A tryptophan on a short helix, with a tyrosine and an alanine close by, was the most distinctive residue of the binding site on the target, an ASCH domain-containing protein from Flavobacteriaceae.

Target sequence: MKQLIIILFLVVIGCRNETKSDEEIDETVYDMWGDFTQVHPEFKKDELPESWYFHDNKEDANRLADLVMKGKKKASSGLYLWYKEANADLPKAGTKSIITNFDGTAQAIIKITKVDTIPFNQISKEYAAMDMGTNIEPLKKWKKAHWDFFANTMKQGGNEPTEKILVVCERFETIWPKKQ

Starting minibinder, 63 residues: MRVVALLREPGRVVEVDPDTDVEELLANRTGKPVTIRVRDLMDGKEREYEVRAAFVRILRVER

Here is the predicted structure of the unmutated complex.
């Protein structure tokens, strides 16, 4: 039975322009930010943070979001070349994001705590463990997870990929929901 | 307005064609790819890419 659809239909008839924003961002993202700013009213004037998920598929995006929720994934890695080509600032400490699952459902709020640019072959085991959310062979897993993507990106941009390619290392902490 | 974005698939940095409604693109939660016209900043060539909203990250916006 489609009672929610009936309710949305009536709302659309009465509030035609305002229902579009609900279709743009999942309601759980607004709910999570609302809950967070109710507990932390100093952030009520801040704009809704960007929301996004890790990886390119449902299984991995959902697994990584769970690791963030549990405080086990504390970092994310990007290619410095992207920021150079964009003429864009690197991510900044203090920036918040809302991590979703693959379907756009809010899972956690994170805050960047540190940003470093490090050559690929100088990534530490400690950083790799933060990014992969595991202490089991973290450097091996981290290199396997990132090398092909970074190297292909470099080649497609006309650059020779080497193990010295610069990695933007974003360390973050999960600030919501609260830890148990 | 000039929008510069990362397309995580295929891993390219692009300037999005000004006629593209980027807000509408990012609001597409169906997961269905949308074709956008861009100038690829990594090689300077104009291209069309099939993109999903989840794979687009805005890196810079200029008026």
């Amino acid at each position: 039975m489609k009672q929610l659809i009936i309710i949305l239909f009536l709302v659309v008839i009465g509030c035609r322009n305002e229902t579009k924003s609900d279709e743009e961002i999942d309601e759980t993202v607004y709910d999570m930010w609302g809950d967070f700013t109710q507990v932390h009213p100093e952030f009520k004037k801040d704009e809704l943070p960007e929301s996004w998920y890790f990886h390119d598929n449902k299984e991995d995006a959902n697994r990584l979001a769970d690791l963030v929720m549990k405080g086990k994934k504390k970092a994310s890695s990007g290619l410095y070349l992207w920021y150079k080509e964009a003429n864009a600032d690197l991510p900044k400490a203090g920036t918040k994001s809302i991590i979703t699952n693959f379907d756009g459902t809010a899972q956690a709020i994170i805050k960047i705590t540190k940003v470093d640019t490090i050559p690929f072959n100088q990534i530490s085991k400690e950083y790799a463990a933060m990014d992969m959310g595991t202490n089991i062979e973290p450097l091996k897993k981290w290199k396997k997870a990132h090398w092909d993507f970074f190297a292909n990106t470099m080649k497609q941009g006309g650059n020779e990929p080497t193990e010295k390619i610069l990695v933007v290392c974003e360390r973050f902490e999960t600030i919501w929901p609260k830890k148990q | 307005m000039r929008v510069v974005a990362l397309l995580r698939e295929p891993g390219r940095v692009v300037e999005v064609d000004p006629d593209t409604d980027v807000e509408e693109l990012l609001a597409n939660r169906t997961g269905k790819p949308v074709t956008i016209r861009v100038r690829d900043l990594m090689d300077g060539k104009e291209r069309e890419y099939e993109v999903r909203a989840a794979f687009v990250r805005i890196l810079r916006v200029e008026r």

All structures and binding outcomes described here came from computational predictions, and none was measured.

In the starting model, binder strand residues Val4, Leu6, Val13 and Leu59 lay against the target helix carrying Trp82 and Ala86, while binder loops reached target Tyr53 and Asp56. Every mutation was made in the binder, and each mutant was built from and compared with the incumbent, the best design up to that point.

## Mutant 1

Leu6 to Pro with Leu41 to Phe was predicted to hurt binding severely. Leu6 had rested on target Trp82, whereas Leu41 only grazed target Glu85, and the mutant could not be placed reliably. Proline lacks the backbone NH used in strand pairing and may have distorted the first strand, although the mutations were not separated.

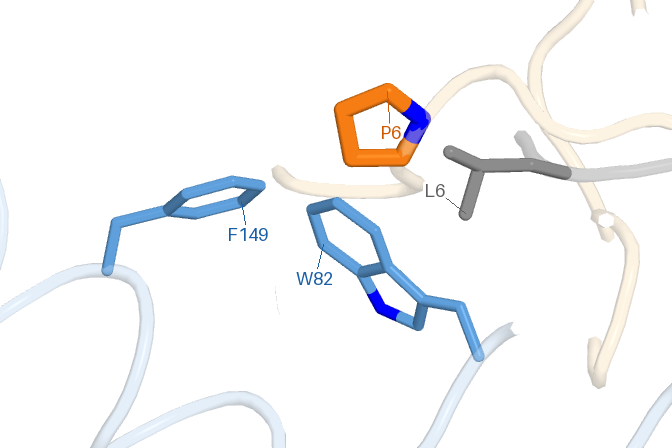
Leu6 to Pro, overlaid on the earlier pose near target Trp82 and Phe149, with the old side chain gray, the new one orange and target residues blue. These views use one predicted model apiece and draw its polar contacts as dashes; the discussion ignores those that don't recur across predictions.

## Mutant 2

Following Met42 to Ser and Arg57 to Tyr, predicted binding was reduced. Met42 had contacted target Glu85 and Gly157, and Arg57 had formed a salt bridge with target Glu170. No dependable binding mode emerged. The loss of methionine's bulk, arginine's charge or both could have been responsible.

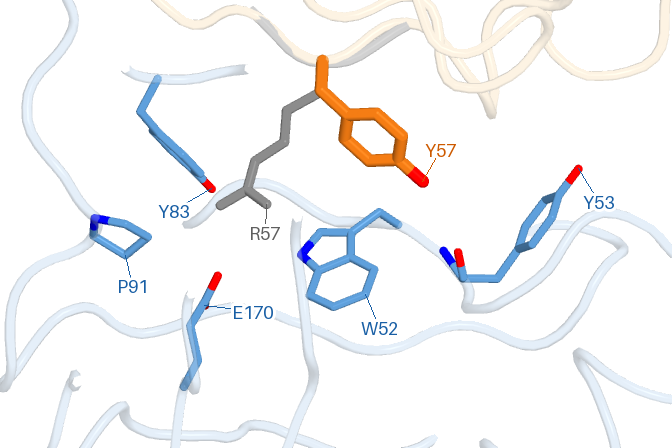
Arg57 to Tyr, overlaid on the earlier pose near target Tyr53, Tyr83 and Glu170.

## Mutant 3

Given Thr30 to Asn, the model expected essentially unaltered binding. The loop threonine had no consistent partner, whereas the asparagine hydrogen-bonded to the backbone of target Asp103. Such a bond may only repay the cost of displacing water, and the mutation was not kept.

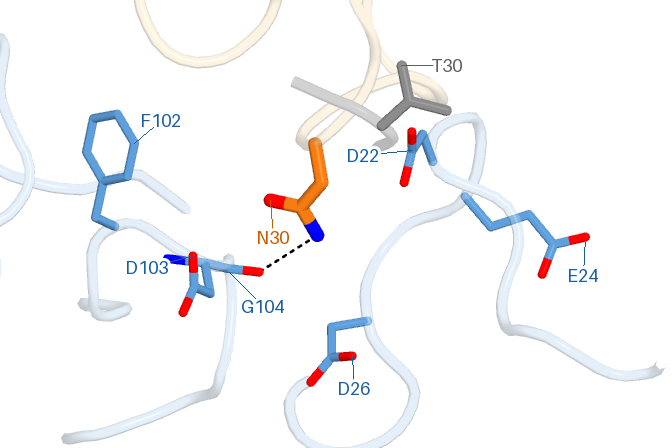
Thr30 to Asn near target Asp22, Asp26 and Asp103, with the old binder overlaid on the new pose.

## Mutant 4

The Arg60 to Ile substitution was about neutral for predicted affinity. On the fifth strand, Arg60 had hydrogen-bonded to the backbone of target Ala86 and Asn87; isoleucine leaned on target Ala88 instead. Binder Leu59 moved from target Ala86 to Ala88, and binder Met42 reached target Trp82. New nonpolar contacts apparently offset the lost bonds, and the starting design remained the incumbent.

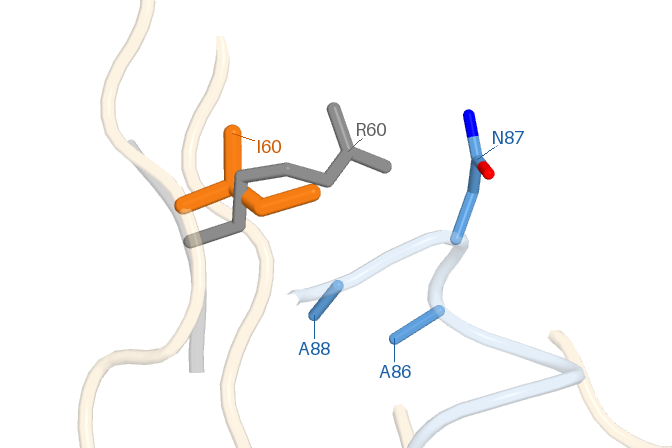
Arg60 to Ile beside target Ala86, Asn87 and Ala88.

## Mutant 5

Met42 to Gln with Leu59 to Pro greatly harmed modelled binding. Met42 had touched target Glu85 and Gly157, and Leu59 had covered target Ala86, but the mutant's position was uncertain. Disruption of the fifth strand by proline was a plausible cause, though the polar glutamine may have contributed.

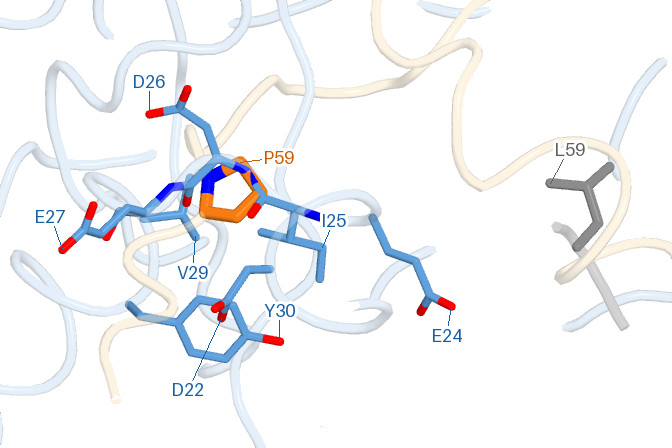
Leu59 to Pro, overlaid on the earlier pose, with target Ile25, Val29 and Tyr30 among the residues drawn.

## Mutant 6

Following Phe55 to Leu, predicted binding was greatly enhanced. The loop phenylalanine had lain against target Asp56, whereas leucine settled on target Tyr53, an aromatic ring that probably suited a nonpolar side chain better than a carboxylate did. The binder also shifted: its Arg8 met target Trp52, its Asp40 and Met42 engaged target Gln156, and its Val13 left target Glu85. This mutant became the incumbent.

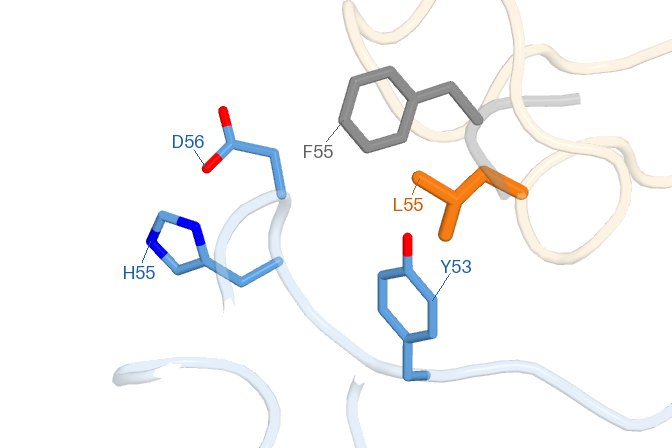
Phe55 to Leu beside target Tyr53, His55 and Asp56.

## Mutant 7

Given Leu6 to Tyr and Arg29 to Leu, the model expected sharply diminished binding. Leu6 had contacted target Trp82, and loop residue Arg29 had contacted target Ile25. Tyrosine may have been too bulky beside the tryptophan, but without a trustworthy complex neither mutation could be singled out.

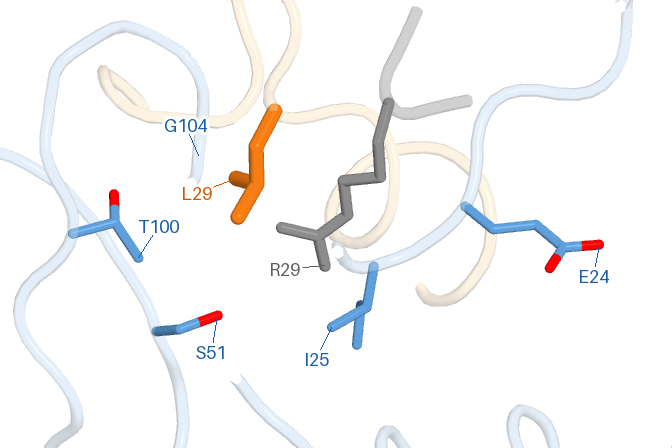
Arg29 to Leu near target Glu24, Ile25 and Ser51.

## Mutant 8

The Arg29 to Ser substitution reduced predicted affinity. Serine still touched target Ile25 and added hydrogen bonds to the backbone of target Glu24, Ile25 and Asp26. However, the binder moved, and its Asp40, Met42 and Asp43 all lost contact with target Gln156. The local gain seemed to cost more elsewhere than it returned.

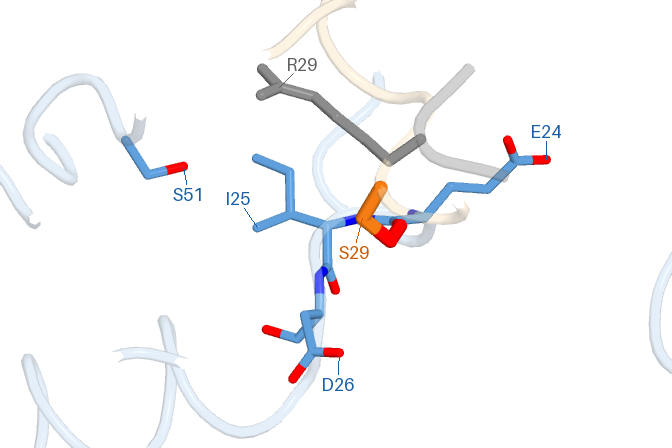
Arg29 to Ser beside target Glu24, Ile25, Asp26 and Ser51.

## Mutant 9

Glu9 to Ile with Val13 to Lys was predicted to hurt binding badly. Glu9 had sat near the like charge of target Asp56, and Val13, on the second strand, had nestled against target Trp82 and Ala86. The mutant found no well-defined position. Any relief of repulsion may have been outweighed by placing a charged lysine on that nonpolar patch.

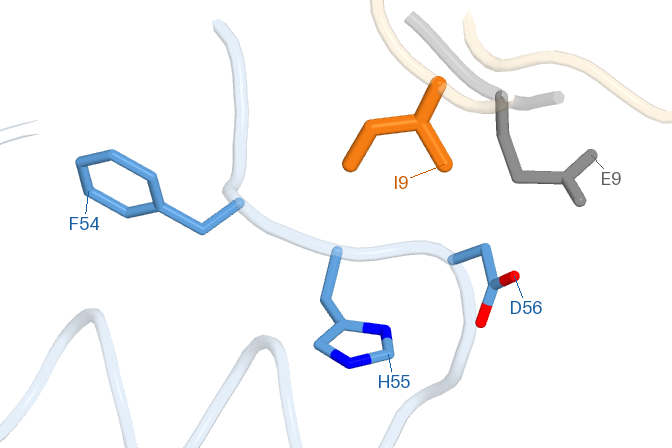
Glu9 to Ile near target Phe54, His55 and Asp56.

## Mutant 10

Following Leu6 to Phe and Arg29 to Ser, computed binding fell steeply. The original residues had contacted target Trp82 and Ile25, respectively, and no reliable complex was obtained. Because Ser29 alone had done less harm to the same incumbent, Phe6 probably added to the damage, perhaps by crowding the tryptophan.

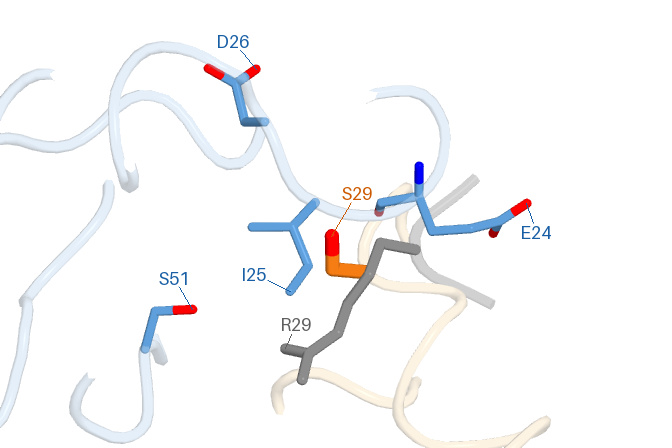
Arg29 to Ser, overlaid on the earlier pose near target Glu24, Ile25 and Asp26.

## Mutant 11

Given Glu9 to Asn and Glu23 to Lys, weaker binding was expected. Asn9 replaced the like-charge pairing with a hydrogen bond to target Asp56, while helix position 23 made no lasting target contact in either form. Binder Asp40, Met42 and Asp43 again lost target Gln156, which may have outweighed the new bond; which mutation caused this was unclear.

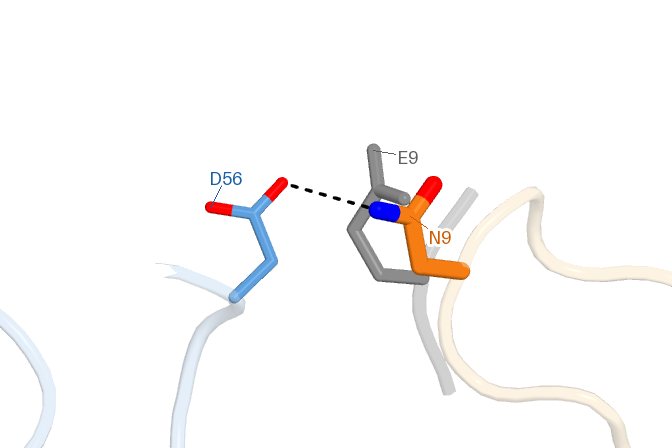
Glu9 to Asn beside target Asp56.

## Mutant 12

The Asp43 to Ser and Arg60 to Met substitutions lowered predicted affinity. Asp43 had hydrogen-bonded to target Gln156, and Arg60 to the backbone of target Ala86 and Asn87. Both replacements merely brushed the target, and binder Met42 also left target Gln156. Unlike isoleucine earlier, methionine seemed to offer little packing in exchange.

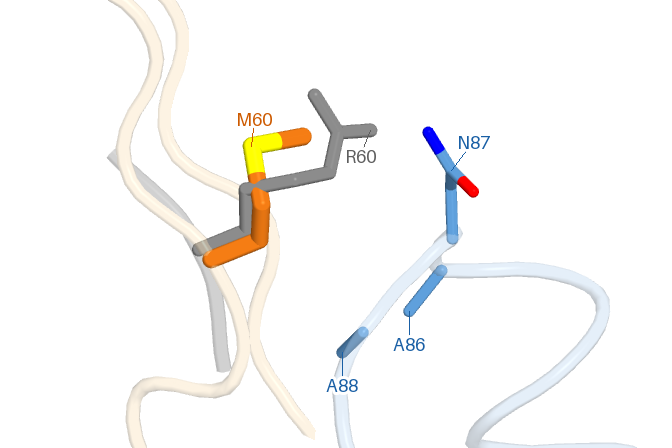
Arg60 to Met beside target Ala86, Asn87 and Ala88.

## Mutant 13

Val4 to Asn hurt modelled binding. On the first strand, asparagine kept valine's contact with target Ala86 and added a hydrogen bond to its backbone, while binder Ala27 gained a backbone bond to target Glu24. However, binder Asp40 and Met42 lost target Gln156, and Met42 also lost target Leu81. These losses, or the cost of burying an amide, may have dominated.

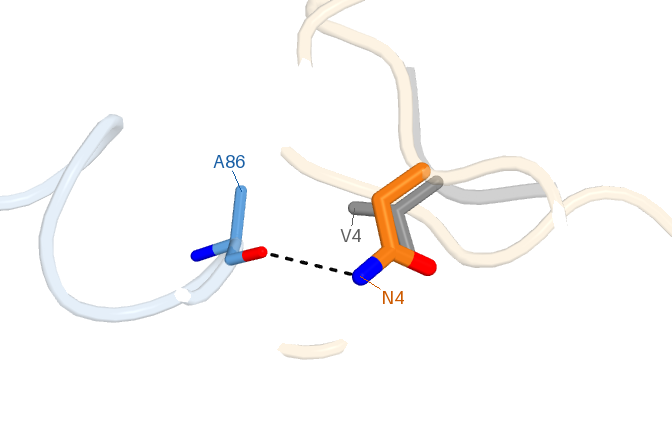
Val4 to Asn beside target Ala86.

## Mutant 14

Following Leu55 to Lys and Arg57 to Lys, predicted binding was enhanced. Lys55 retained the contact with target Tyr53 and added hydrogen bonds to the backbone of target Tyr53 and His55, consistent with lysine's nonpolar stem and polar tip. Arg57 had bonded to target Tyr83 and Glu170; Lys57 formed a salt bridge with target Glu50 instead.

The binder shifted, its Val13 regaining target Glu85 while its Arg29 left target Ile25 and its Asp40 left target Gln156. Neither mutation could be credited alone, and both passed into the new incumbent.

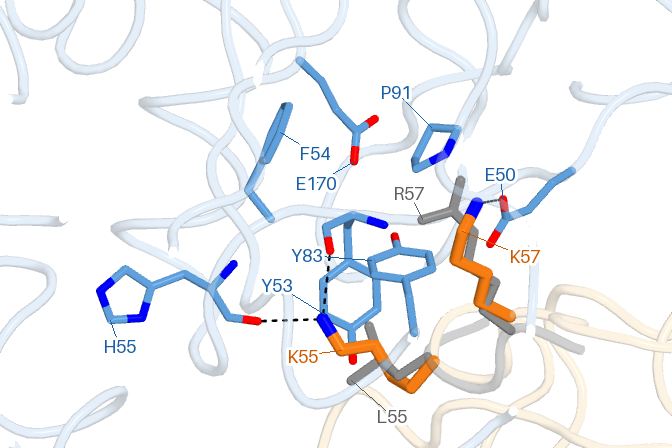
Leu55 to Lys and Arg57 to Lys near target Glu50, Tyr53, His55, Tyr83 and Glu170.

## Mutant 15

Given Gly11 to Arg and Leu59 to Val, the model expected much poorer binding. Gly11, on the second strand, had made a backbone hydrogen bond to target Trp82; arginine instead pressed against target Trp82 and Phe149. Leu59 had covered target Tyr83 and Ala86, whereas the shorter valine met target Ala88. Either change could have driven the accompanying shift of the binder.

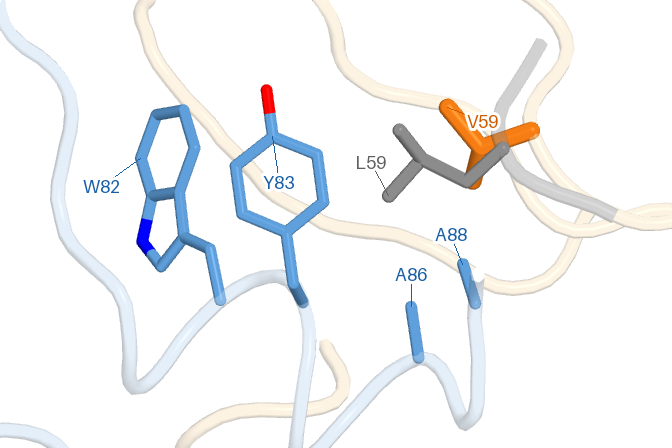
Leu59 to Val near target Trp82, Tyr83, Ala86 and Ala88.

## Mutant 16

The Arg8 to Lys and Arg60 to Ala substitutions greatly reduced predicted affinity. Arg8 had formed a salt bridge with target Glu50 and lain against target Trp52, but lysine, despite its equal charge, only skimmed the surface. Ala60 lost the bonds to the backbone of target Ala86 and Asn87. Both losses plausibly contributed.

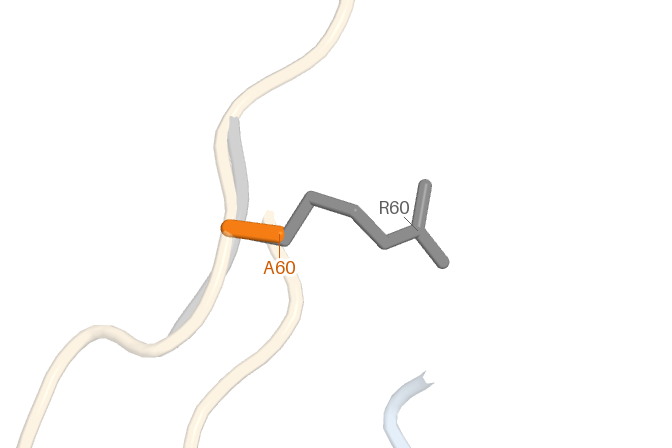
Arg60 to Ala, with the old binder overlaid on the new pose and no target residue close enough to draw.

## Mutant 17

Gly11 to Val was predicted to hurt binding. Valine contacted target Trp82 and Phe149 but gave up glycine's backbone hydrogen bond to the tryptophan. New contacts from binder Met42 to target Gln156 and binder Ile58 to target Glu50 did not compensate. Arginine here had lost the same bond, suggesting that a side chain obstructed the backbone's close approach.

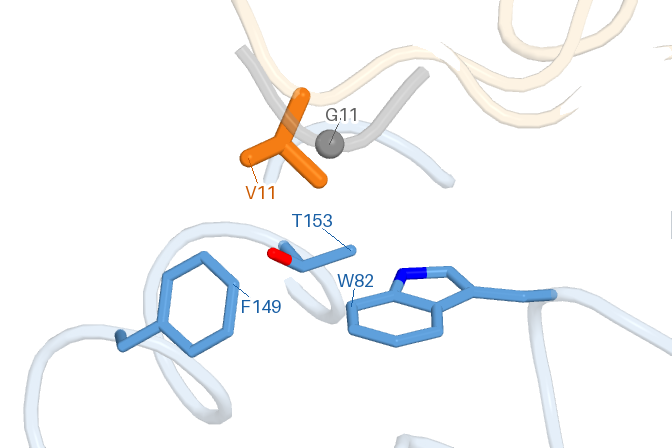
Gly11 to Val near target Trp82, Phe149 and Thr153.

## The best design and the target's preferences

Mutant 14 was the best overall. It differed from the start by Phe55 to Lys, reached through leucine, and Arg57 to Lys. Its interface was modelled with confidence, and its predicted binding was far better than that of the starting design.

Final sequence: MRVVALLREPGRVVEVDPDTDVEELLANRTGKPVTIRVRDLMDGKEREYEVRAAKVKILRVER

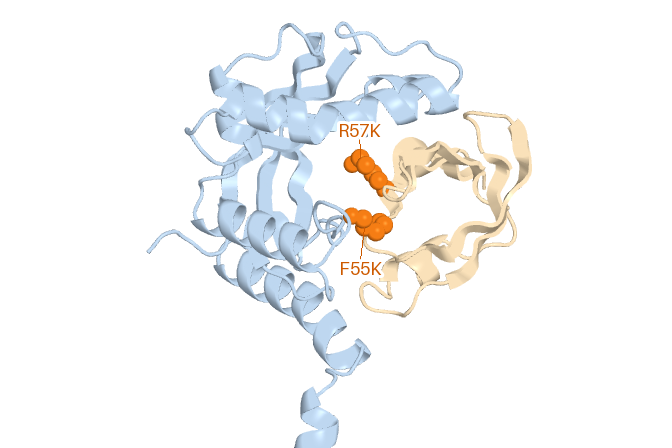
The final complex, with the target pale blue, the binder pale orange and the side chains that differ from the start as orange spheres.

The predictions favored a compact nonpolar face against target Trp82, Tyr83 and Ala86, formed by binder Val4, Leu6, Val13 and Leu59, with Gly11 allowing a backbone bond to the tryptophan. Along the target loop from Glu50 to His55, they favored long basic side chains at binder positions 8, 55 and 57, able to combine packing with polar bonds. Leucine at 55, which also reached target Tyr53, was strongly preferred to phenylalanine. Binder Met42 supplied flanking packing, and position 60 accepted either a hydrogen-bonding arginine or a well-packed isoleucine.

The predictions disfavored asparagine at binder position 4, serine at 29 and added bulk at 11. On the less direct evidence of paired mutations, they also disfavored strand prolines, aromatic rings at 6 and lysine at 8 or 13. An added hydrogen bond was not enough to improve predicted binding, particularly when contacts elsewhere were lost with it.